Mutations in an antibody Fv modelled against holo-[acyl-carrier-protein] synthase

The target was holo-[acyl-carrier-protein] synthase from Eggerthellaceae: MIKGIGVDLASISETKDAIDGDPVFERYAFTQRERSYARSRGKAEEHFAVMLALKEAVTKALAPAAGKDVFDTKDIEVLHTAAGAPFVADTPSFSAFLAAHGIESVHVSATHEGEYACGIAVAEGPADNL

The starting heavy and light chains, each numbered sequentially, were: VH: EVQLQESGPSLVKPSQTLSLTCSVTGDSITRYVWSWIRKFPGNKLEYMGYISSSGRTYYHPSLKSRISITRDTSKNQYYLQLNSVTTEDTATYYCARYPQDYWGQGTSVTVSS VL: DIVLTQSPATLSVTPGDSVSLSCRASQSVSSFLHWYQQKSHESPRLLIKYASQLQSGIPSRFSGSGSGTDFTLSINSVETEDFGMYFCQQAYLKPYTFGGGTKLEIK

In silico complex, binder last:
């Protein structure tokens, strides 16, 4: 059963401005693995923008089930398969948060075109007992 | 150590252009992002806009028709120009380095006849 | 525009008290929320960035918490130099906006 859906847009140029404006932002907003992935490629700001959009989309997808509880966006770690498809890392803290709110899995997809990156997330889990 | 200092007129007549300079020492304005922020009477703060490390600008939508932020990298200065001012533009104006970890001392600007 | 509502508007305390200042956003700002202190006749000073990250040179009695819409600035054992205005600011969605402020004053 779908527990929530989230979508978010991130501006690529605004993401670049944030990274250029505060050296701490990149280390705060992204894990080492996320930074390594984005920086190993051309146009790192596009990859960072995709990751921001995905983190926000995941947060929105969790919100219907989580109520007022919020998982820190830095700790929503976006990794990639060998084929380049994004997924959310199954970290202990993230898995515990999902379990506490009746969510079994989170699925993500992203794209970018021109100025924007777009992320979508779907949270799914068991059917509700009405 | 990064220091910012605003300079410009303290009194401007309505319909005129307000022009302020931010002088930066201790770092290059070709790095980071450089902001203009104002504080109205009554403790209301407004983020007016910025100029990025590459010279790209952002302006608050309500000001977009009247505001210009520019820089002179050879002088390590960046500038605020606000056209067609009214008494509602009376405020203390601050330059600051994004995310606002360094601020100038502020310059009080009064718009009156 | 994202509205930041700070409460209380004024907080009167005795030095040594521990206090919490609230900032509530009209929609999620994730963790992109900063806290500033402004004393009379001074420029604002950054205390906390990204909701919880203590700025270099700020005393450890200051801390921040929250994510999404509800944020708190905490001061453990208020000192006389701590009173003044406190503002929150979101840097998530343009236009960036500030809260209306909380005045911390000595009782």
């Amino acid at each position: 059963m779908i527990k929530g859906i989230g979508v978010d847009l991130a501006s690529i140029s605004e993401t670049k401005d944030a990274i250029d404006g505060d050296p701490v932002f990149e280390r705060y907003a992204f894990t080492q693995r996320e930074r390594s992935y984005a920086r190993s490629r051309g146009k790192a700001e596009e990859h960072f923008a995709v990751m921001l959009a995905l983190k926000e989309a995941v947060t929105k997808a969790l919100a219907p089930a989580a109520g007022k509880d919020v998982f820190d966006t830095k700790d929503i770690e976006v990794l990639h398969t060998a084929a380049g498809a994004p997924f959310v890392a199954d970290t202990p803290s993230f898995s515990a948060f999902l379990a506490a709110h009746g969510i079994e899995s989170v699925h993500v997809s992203a794209t970018h075109e021109g100025e924007y990156a777009c992320g979508i997330a779907v949270a799914e889990g068991p059917a509700d007992n009405l | 150590e990064v220091q910012l200092q605003e300079s410009g007129p303290s009194l401007v007549k309505p319909s005129q252009t307000l022009s302020l300079t931010c002088s930066v020492t201790g770092d290059s304005i070709t790095r980071y992002v450089w902001s203009w922020i104002r504080k109205f009477p009554g403790n209301k703060l407004e983020y007016m806009g910025y100029i990025s490390s590459s010279g790209r600008t952002y302006y608050h939508p309500s000001l977009k028709s009247r505001i210009s932020i520019t820089r002179d990298t050879s002088k390590n200065q960046y500038y605020l120009q606000l056209n067609s001012v009214t008494t509602e533009d009376t405020a203390t104006y601050y330059c600051a380095r994004y995310p606002q970890d360094y601020w100038g001392q502020g310059t009080s600007v009064t718009v009156s006849s | 525009d994202i509205v930041l509502t700070q409460s209380p508007a004024t907080l009167s305390v005795t030095p040594g008290d521990s206090v919490s200042l609230s900032c509530r956003a009209s929609q999620s700002v994730s963790s992109f929320l900063h806290w500033y202190q402004q004393k009379s006749h001074e420029s604002p000073r950054l205390l906390i960035k990204y909701a919880s990250q203590l700025q270099s040179g700020i005393p450890s009695r200051f801390s921040g918490s929250g994510s999404g819409t509800d944020f708190t600035l905490s001061i453990n054992s208020v000192e006389t130099e701590d009173f003044g205005m406190y503002f929150c600011q979101q840097a998530y969605l343009k236009p960036y906006t500030f809260g209306g402020g909380t005045k911390l004053e000595i009782k």

Binding was never measured, and all structures and outcomes described here are computed predictions.

With histidine in place of heavy Tyr32, the target was predicted to be bound about as well as by the starting design, which remained the current lead. The CDR-H1 tyrosine had rested against target Gly21 and Pro23, whereas histidine only grazed target Asp20 and Gly21. This suggested that the tyrosine's packing contributed little.

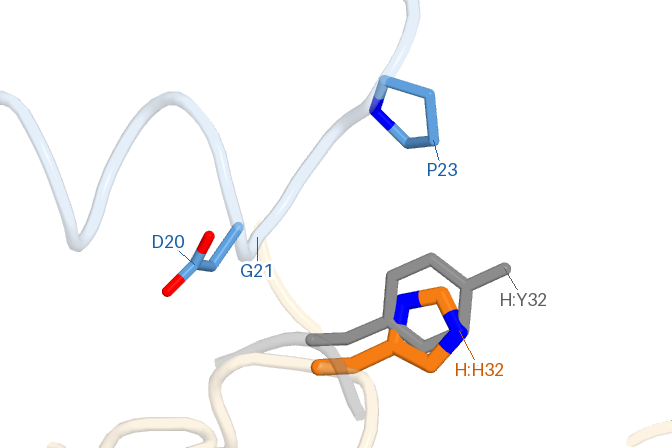
Histidine (orange) in place of heavy Tyr32 (gray), with target Asp20, Gly21 and Pro23 (blue). In every panel, a dashed line is a polar contact in that particular model; a bond that most other predictions lack is treated as absent in the text.

Given phenylalanine in place of heavy Tyr50 and aspartate in place of light Ser30, the binder was expected to hold the target far more loosely than the current lead did. The tyrosine had hydrogen-bonded to target Asp17, and the serine to target Glu56 and Thr73. No reliable complex emerged, and either mutation could have been responsible: phenylalanine lacks the hydroxyl, and aspartate might repel Glu56.

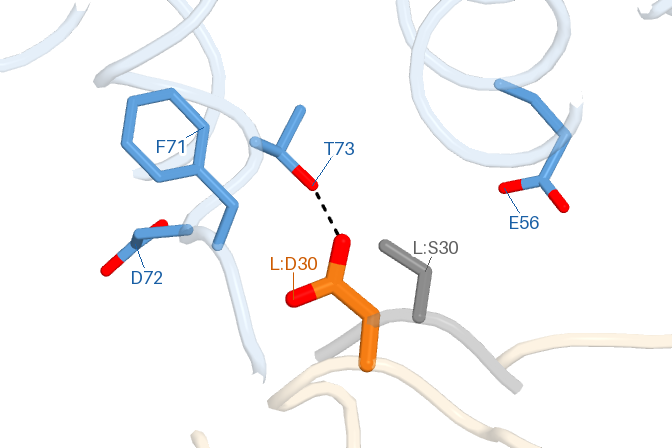
Aspartate in place of light Ser30, with target Glu56, Asp72 and Thr73.

Aspartate in place of heavy Tyr32, together with histidine in place of heavy Tyr50, was predicted to be highly detrimental to binding. The binder's placement was uncertain. Plausibly, the new carboxylate lay too near target Asp20, or the shorter histidine could not reproduce the tyrosine's bond to target Asp17.

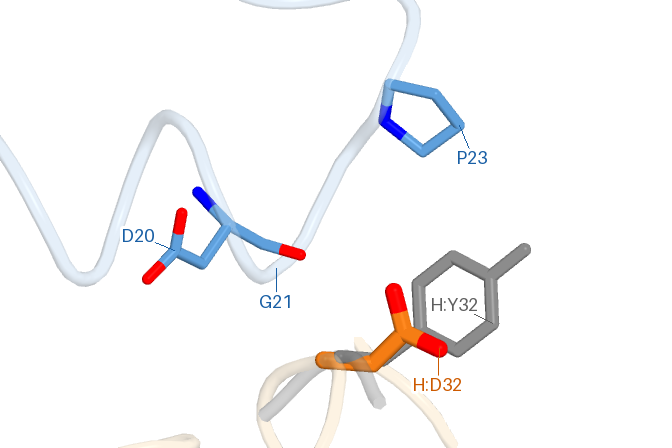
Aspartate in place of heavy Tyr32, with target Asp20, Gly21 and Pro23.

With serine in place of heavy Tyr50, the target was predicted to be bound far worse than by the current lead. This candidate also lacked a dependable structure, but it isolated the CDR-H2 position. A hydroxyl alone apparently did not suffice without the ring that carried it to target Asp17 and packed there.

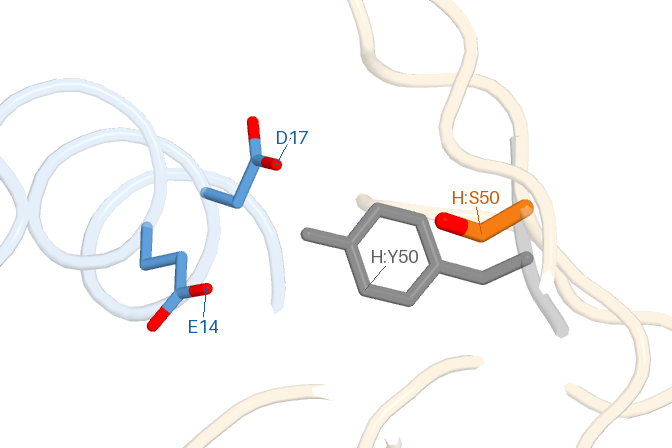
Serine in place of heavy Tyr50, with target Glu14 and Asp17.

Carrying arginine in place of heavy Tyr98, the binder had a much looser predicted hold than the current lead. The CDR-H3 tyrosine had lain against target Gly21, and the arginine's contacts could not be established. Despite the acidic residues nearby, a flat ring probably suited the exposed glycine backbone better than a flexible cation did.

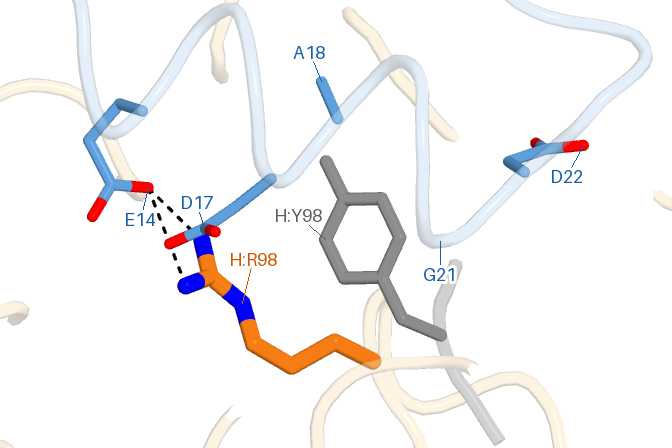
Arginine in place of heavy Tyr98, with target Asp17, Ala18, Gly21 and Asp22.

Glutamate in place of heavy Pro99 was predicted to harm binding. Like the CDR-H3 proline, it touched target Asp22, but it brought a negative charge close to that carboxylate, making repulsion a likely cause. Other contacts shifted too, including the loss of the hydrogen bond from light Ser30 to target Glu56.

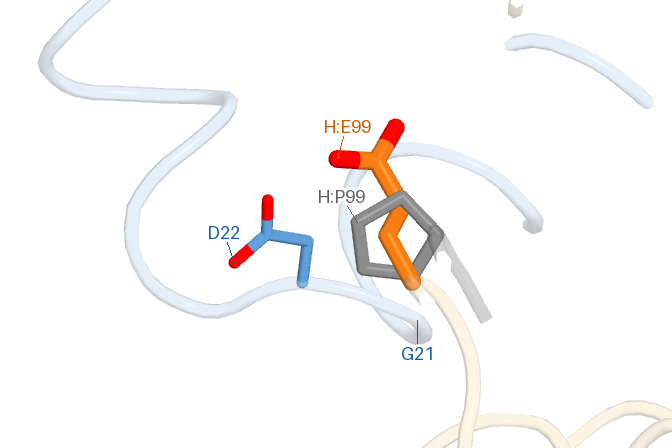
Glutamate in place of heavy Pro99, with target Gly21 and Asp22.

With serine in place of heavy Val33 and histidine in place of light Lys94, the target was expected to be bound much less well than by the current lead. Valine had packed against target Asp17 and Gly21, and lysine had formed a salt bridge with target Glu14. Serine offers less nonpolar surface and histidine is mostly uncharged, so either could have mattered, but the model was too uncertain to show new contacts.

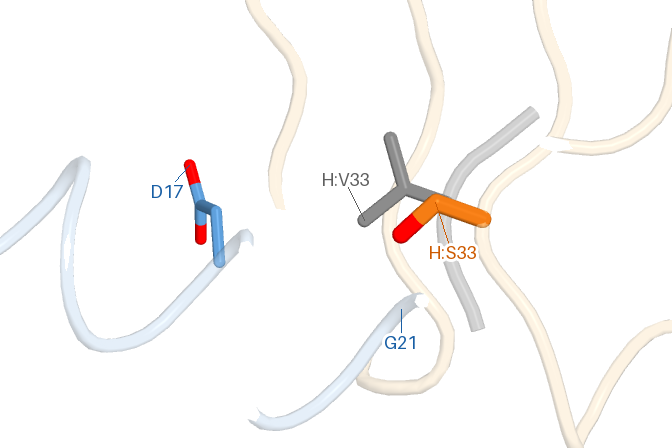
Serine in place of heavy Val33, with target Asp17 and Gly21.

A candidate with glycine in place of heavy Tyr32 and isoleucine in place of heavy Thr57 was predicted to grip more loosely than the current lead. It could not be positioned reliably. The threonine had made no consistent target contact, and the tyrosine's packing had seemed dispensable, so lost contacts explained little. Altered loop shape or flexibility was one possibility.

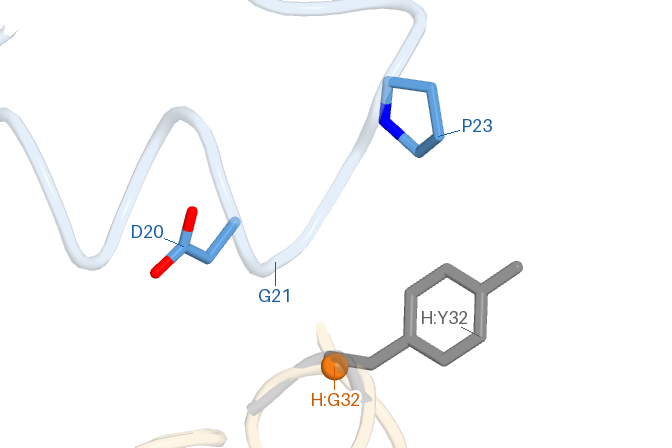
Glycine in place of heavy Tyr32, with target Asp20, Gly21 and Pro23.

Alanine in place of heavy Ser52, combined with lysine in place of heavy Ser53, was predicted to benefit binding, and this candidate became the current lead. In CDR-H2, alanine packed against target Asp17, which Ser52 had only brushed. Lysine lay against target Asp20, replacing a hydrogen bond, while heavy Val33 shifted its packing from Asp17 to Asp20 and heavy Tyr32 lost its own. Closer fit and complementary charge may both have helped, although the lysine showed no salt bridge and neither mutation was tried alone.

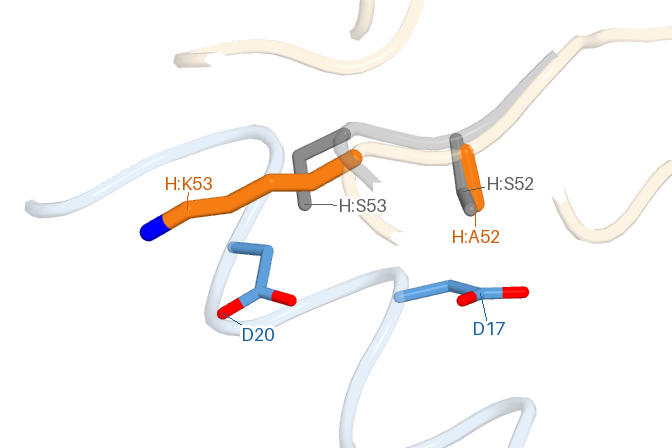
Lysine in place of heavy Ser53 and alanine in place of heavy Ser52, with target Asp17 and Asp20.

With leucine in place of heavy Arg56 and lysine in place of light Tyr50, predicted binding fell far below that of the current lead. Arginine had formed a salt bridge with target Asp17 and a hydrogen bond with target Ser13. The CDR-L2 tyrosine had bonded to target Asp22 and nestled against target Phe25 and Tyr28. No trustworthy arrangement was found, perhaps because leucine lacked the charge or lysine the ring.

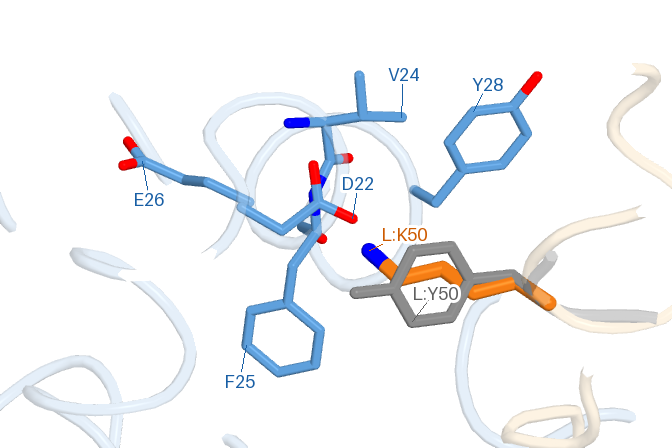
Lysine in place of light Tyr50, overlaid on the earlier design's pose, with target Asp22, Phe25 and Tyr28.

Given histidine in place of heavy Arg56 and threonine in place of light Ser30, the binder was expected to hold on less tightly than the current lead. Histidine exchanged the salt bridge to target Asp17 for a hydrogen bond, and threonine touched target Thr73 without the serine's hydrogen bond. Heavy Ala52 also lost its packing against Asp17. A new salt bridge from heavy Lys53 to target Asp20 apparently did not compensate.

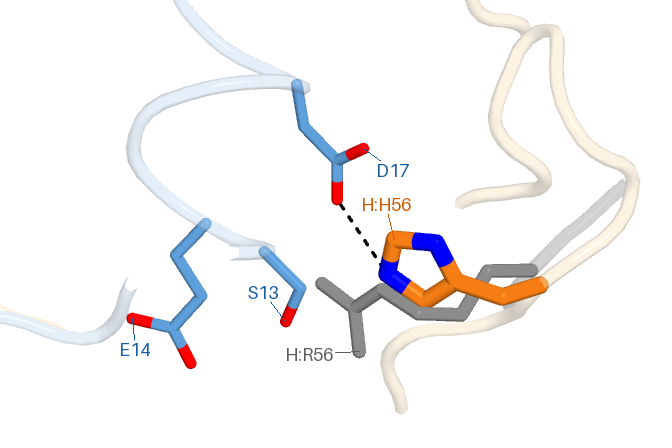
Histidine in place of heavy Arg56, with target Ser13, Glu14 and Asp17.

Tryptophan in place of light Phe32, with proline in place of light Leu93, was predicted to be highly beneficial, and both mutations joined the current lead. The larger CDR-L1 ring kept the contact with target Phe25, reached target Ala29 and donated a hydrogen bond to target Glu56, which light Tyr92 relinquished. Neither leucine nor proline made steady contact with the target. Tryptophan offered the more visible explanation, but proline might have contributed by stiffening CDR-L3.

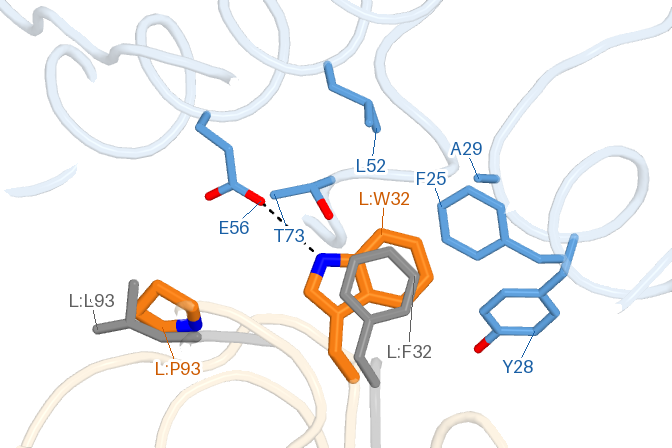
Tryptophan in place of light Phe32 and proline in place of light Leu93, with target Phe25, Tyr28, Ala29 and Glu56.

With alanine in place of light Ser30 and glutamine in place of light Ser52, the target was predicted to be bound worse than by the current lead. Alanine still touched target Thr73 but lost the serine's hydrogen bond to target Glu56. Ser52 had skimmed target Tyr28, whereas glutamine found no lasting partner, and a backbone hydrogen bond between light Tyr50 and Tyr28 disappeared. Either lost bond might have accounted for the decline.

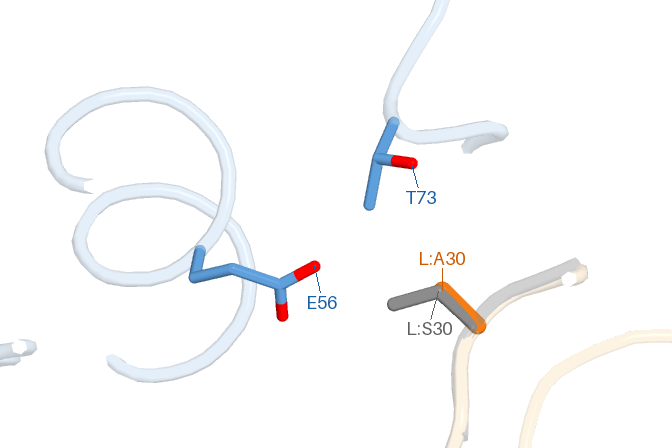
Alanine in place of light Ser30, with target Glu56 and Thr73.

Carrying arginine in place of light Tyr96, the binder was predicted to hold the target more tightly than the current lead did, and the mutation was kept. The CDR-L3 tyrosine had made no persistent contact, but arginine took over the salt bridge to target Glu14 from light Lys94. Light Tyr92 also gained packing against target Glu14 and Thr15, with a hydrogen bond to the latter. The benefit probably reflected this whole rearrangement.

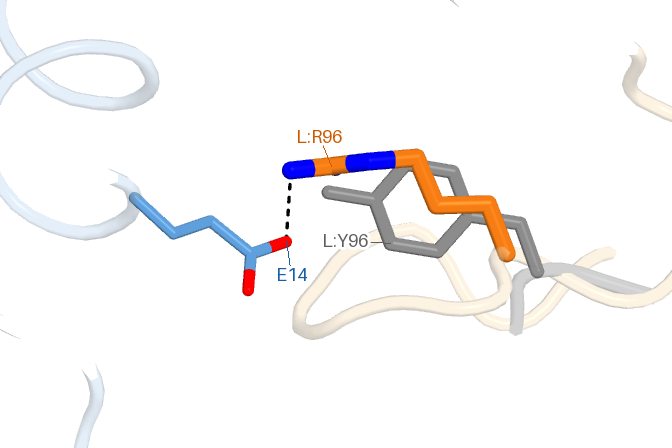
Arginine in place of light Tyr96, with target Glu14.

That candidate was the best overall, with a confidently modelled interface and far better predicted binding than the starting design. It carried heavy Ala52 and Lys53 and light Trp32, Pro93 and Arg96: VH: EVQLQESGPSLVKPSQTLSLTCSVTGDSITRYVWSWIRKFPGNKLEYMGYIAKSGRTYYHPSLKSRISITRDTSKNQYYLQLNSVTTEDTATYYCARYPQDYWGQGTSVTVSS VL: DIVLTQSPATLSVTPGDSVSLSCRASQSVSSWLHWYQQKSHESPRLLIKYASQLQSGIPSRFSGSGSGTDFTLSINSVETEDFGMYFCQQAYPKPRTFGGGTKLEIK

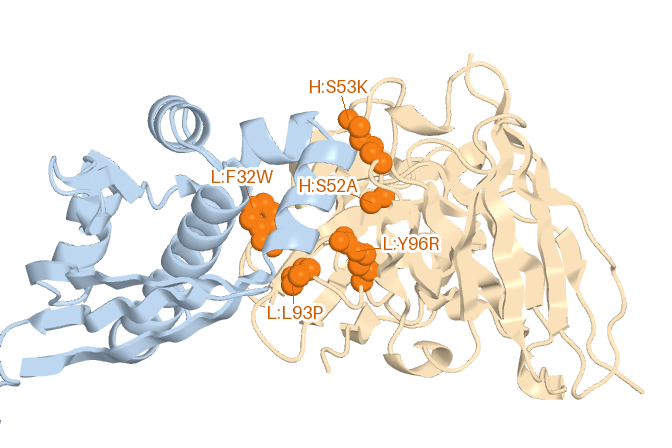
The final complex, with the target pale blue, the binder pale orange and side chains that differ from the start as orange spheres.

Taken together, the predictions favored cations and hydrogen-bond donors facing the target's acidic residues. Target Asp17 was met by heavy Tyr50 and Arg56, with the small heavy Ala52 alongside. Target Glu14 paired with light Arg96, target Asp20 with heavy Lys53, target Asp22 with light Lys49 and Tyr50, and target Glu56 with light Ser30. Aromatic rings were favored over the helical surfaces: light Trp32, Tyr50 and Tyr92 around target Phe25, and heavy Tyr98 over target Ala18 and Gly21.

The predictions most directly disfavored serine at heavy position 50, arginine at heavy 98 and an acid at heavy 99. Paired mutations also cautioned against removing the charge of heavy Arg56 or replacing heavy Val33, light Ser30 or light Tyr50. The favored binder added positive charge within reach of a carboxylate while keeping aromatic rings where they packed closely against the target.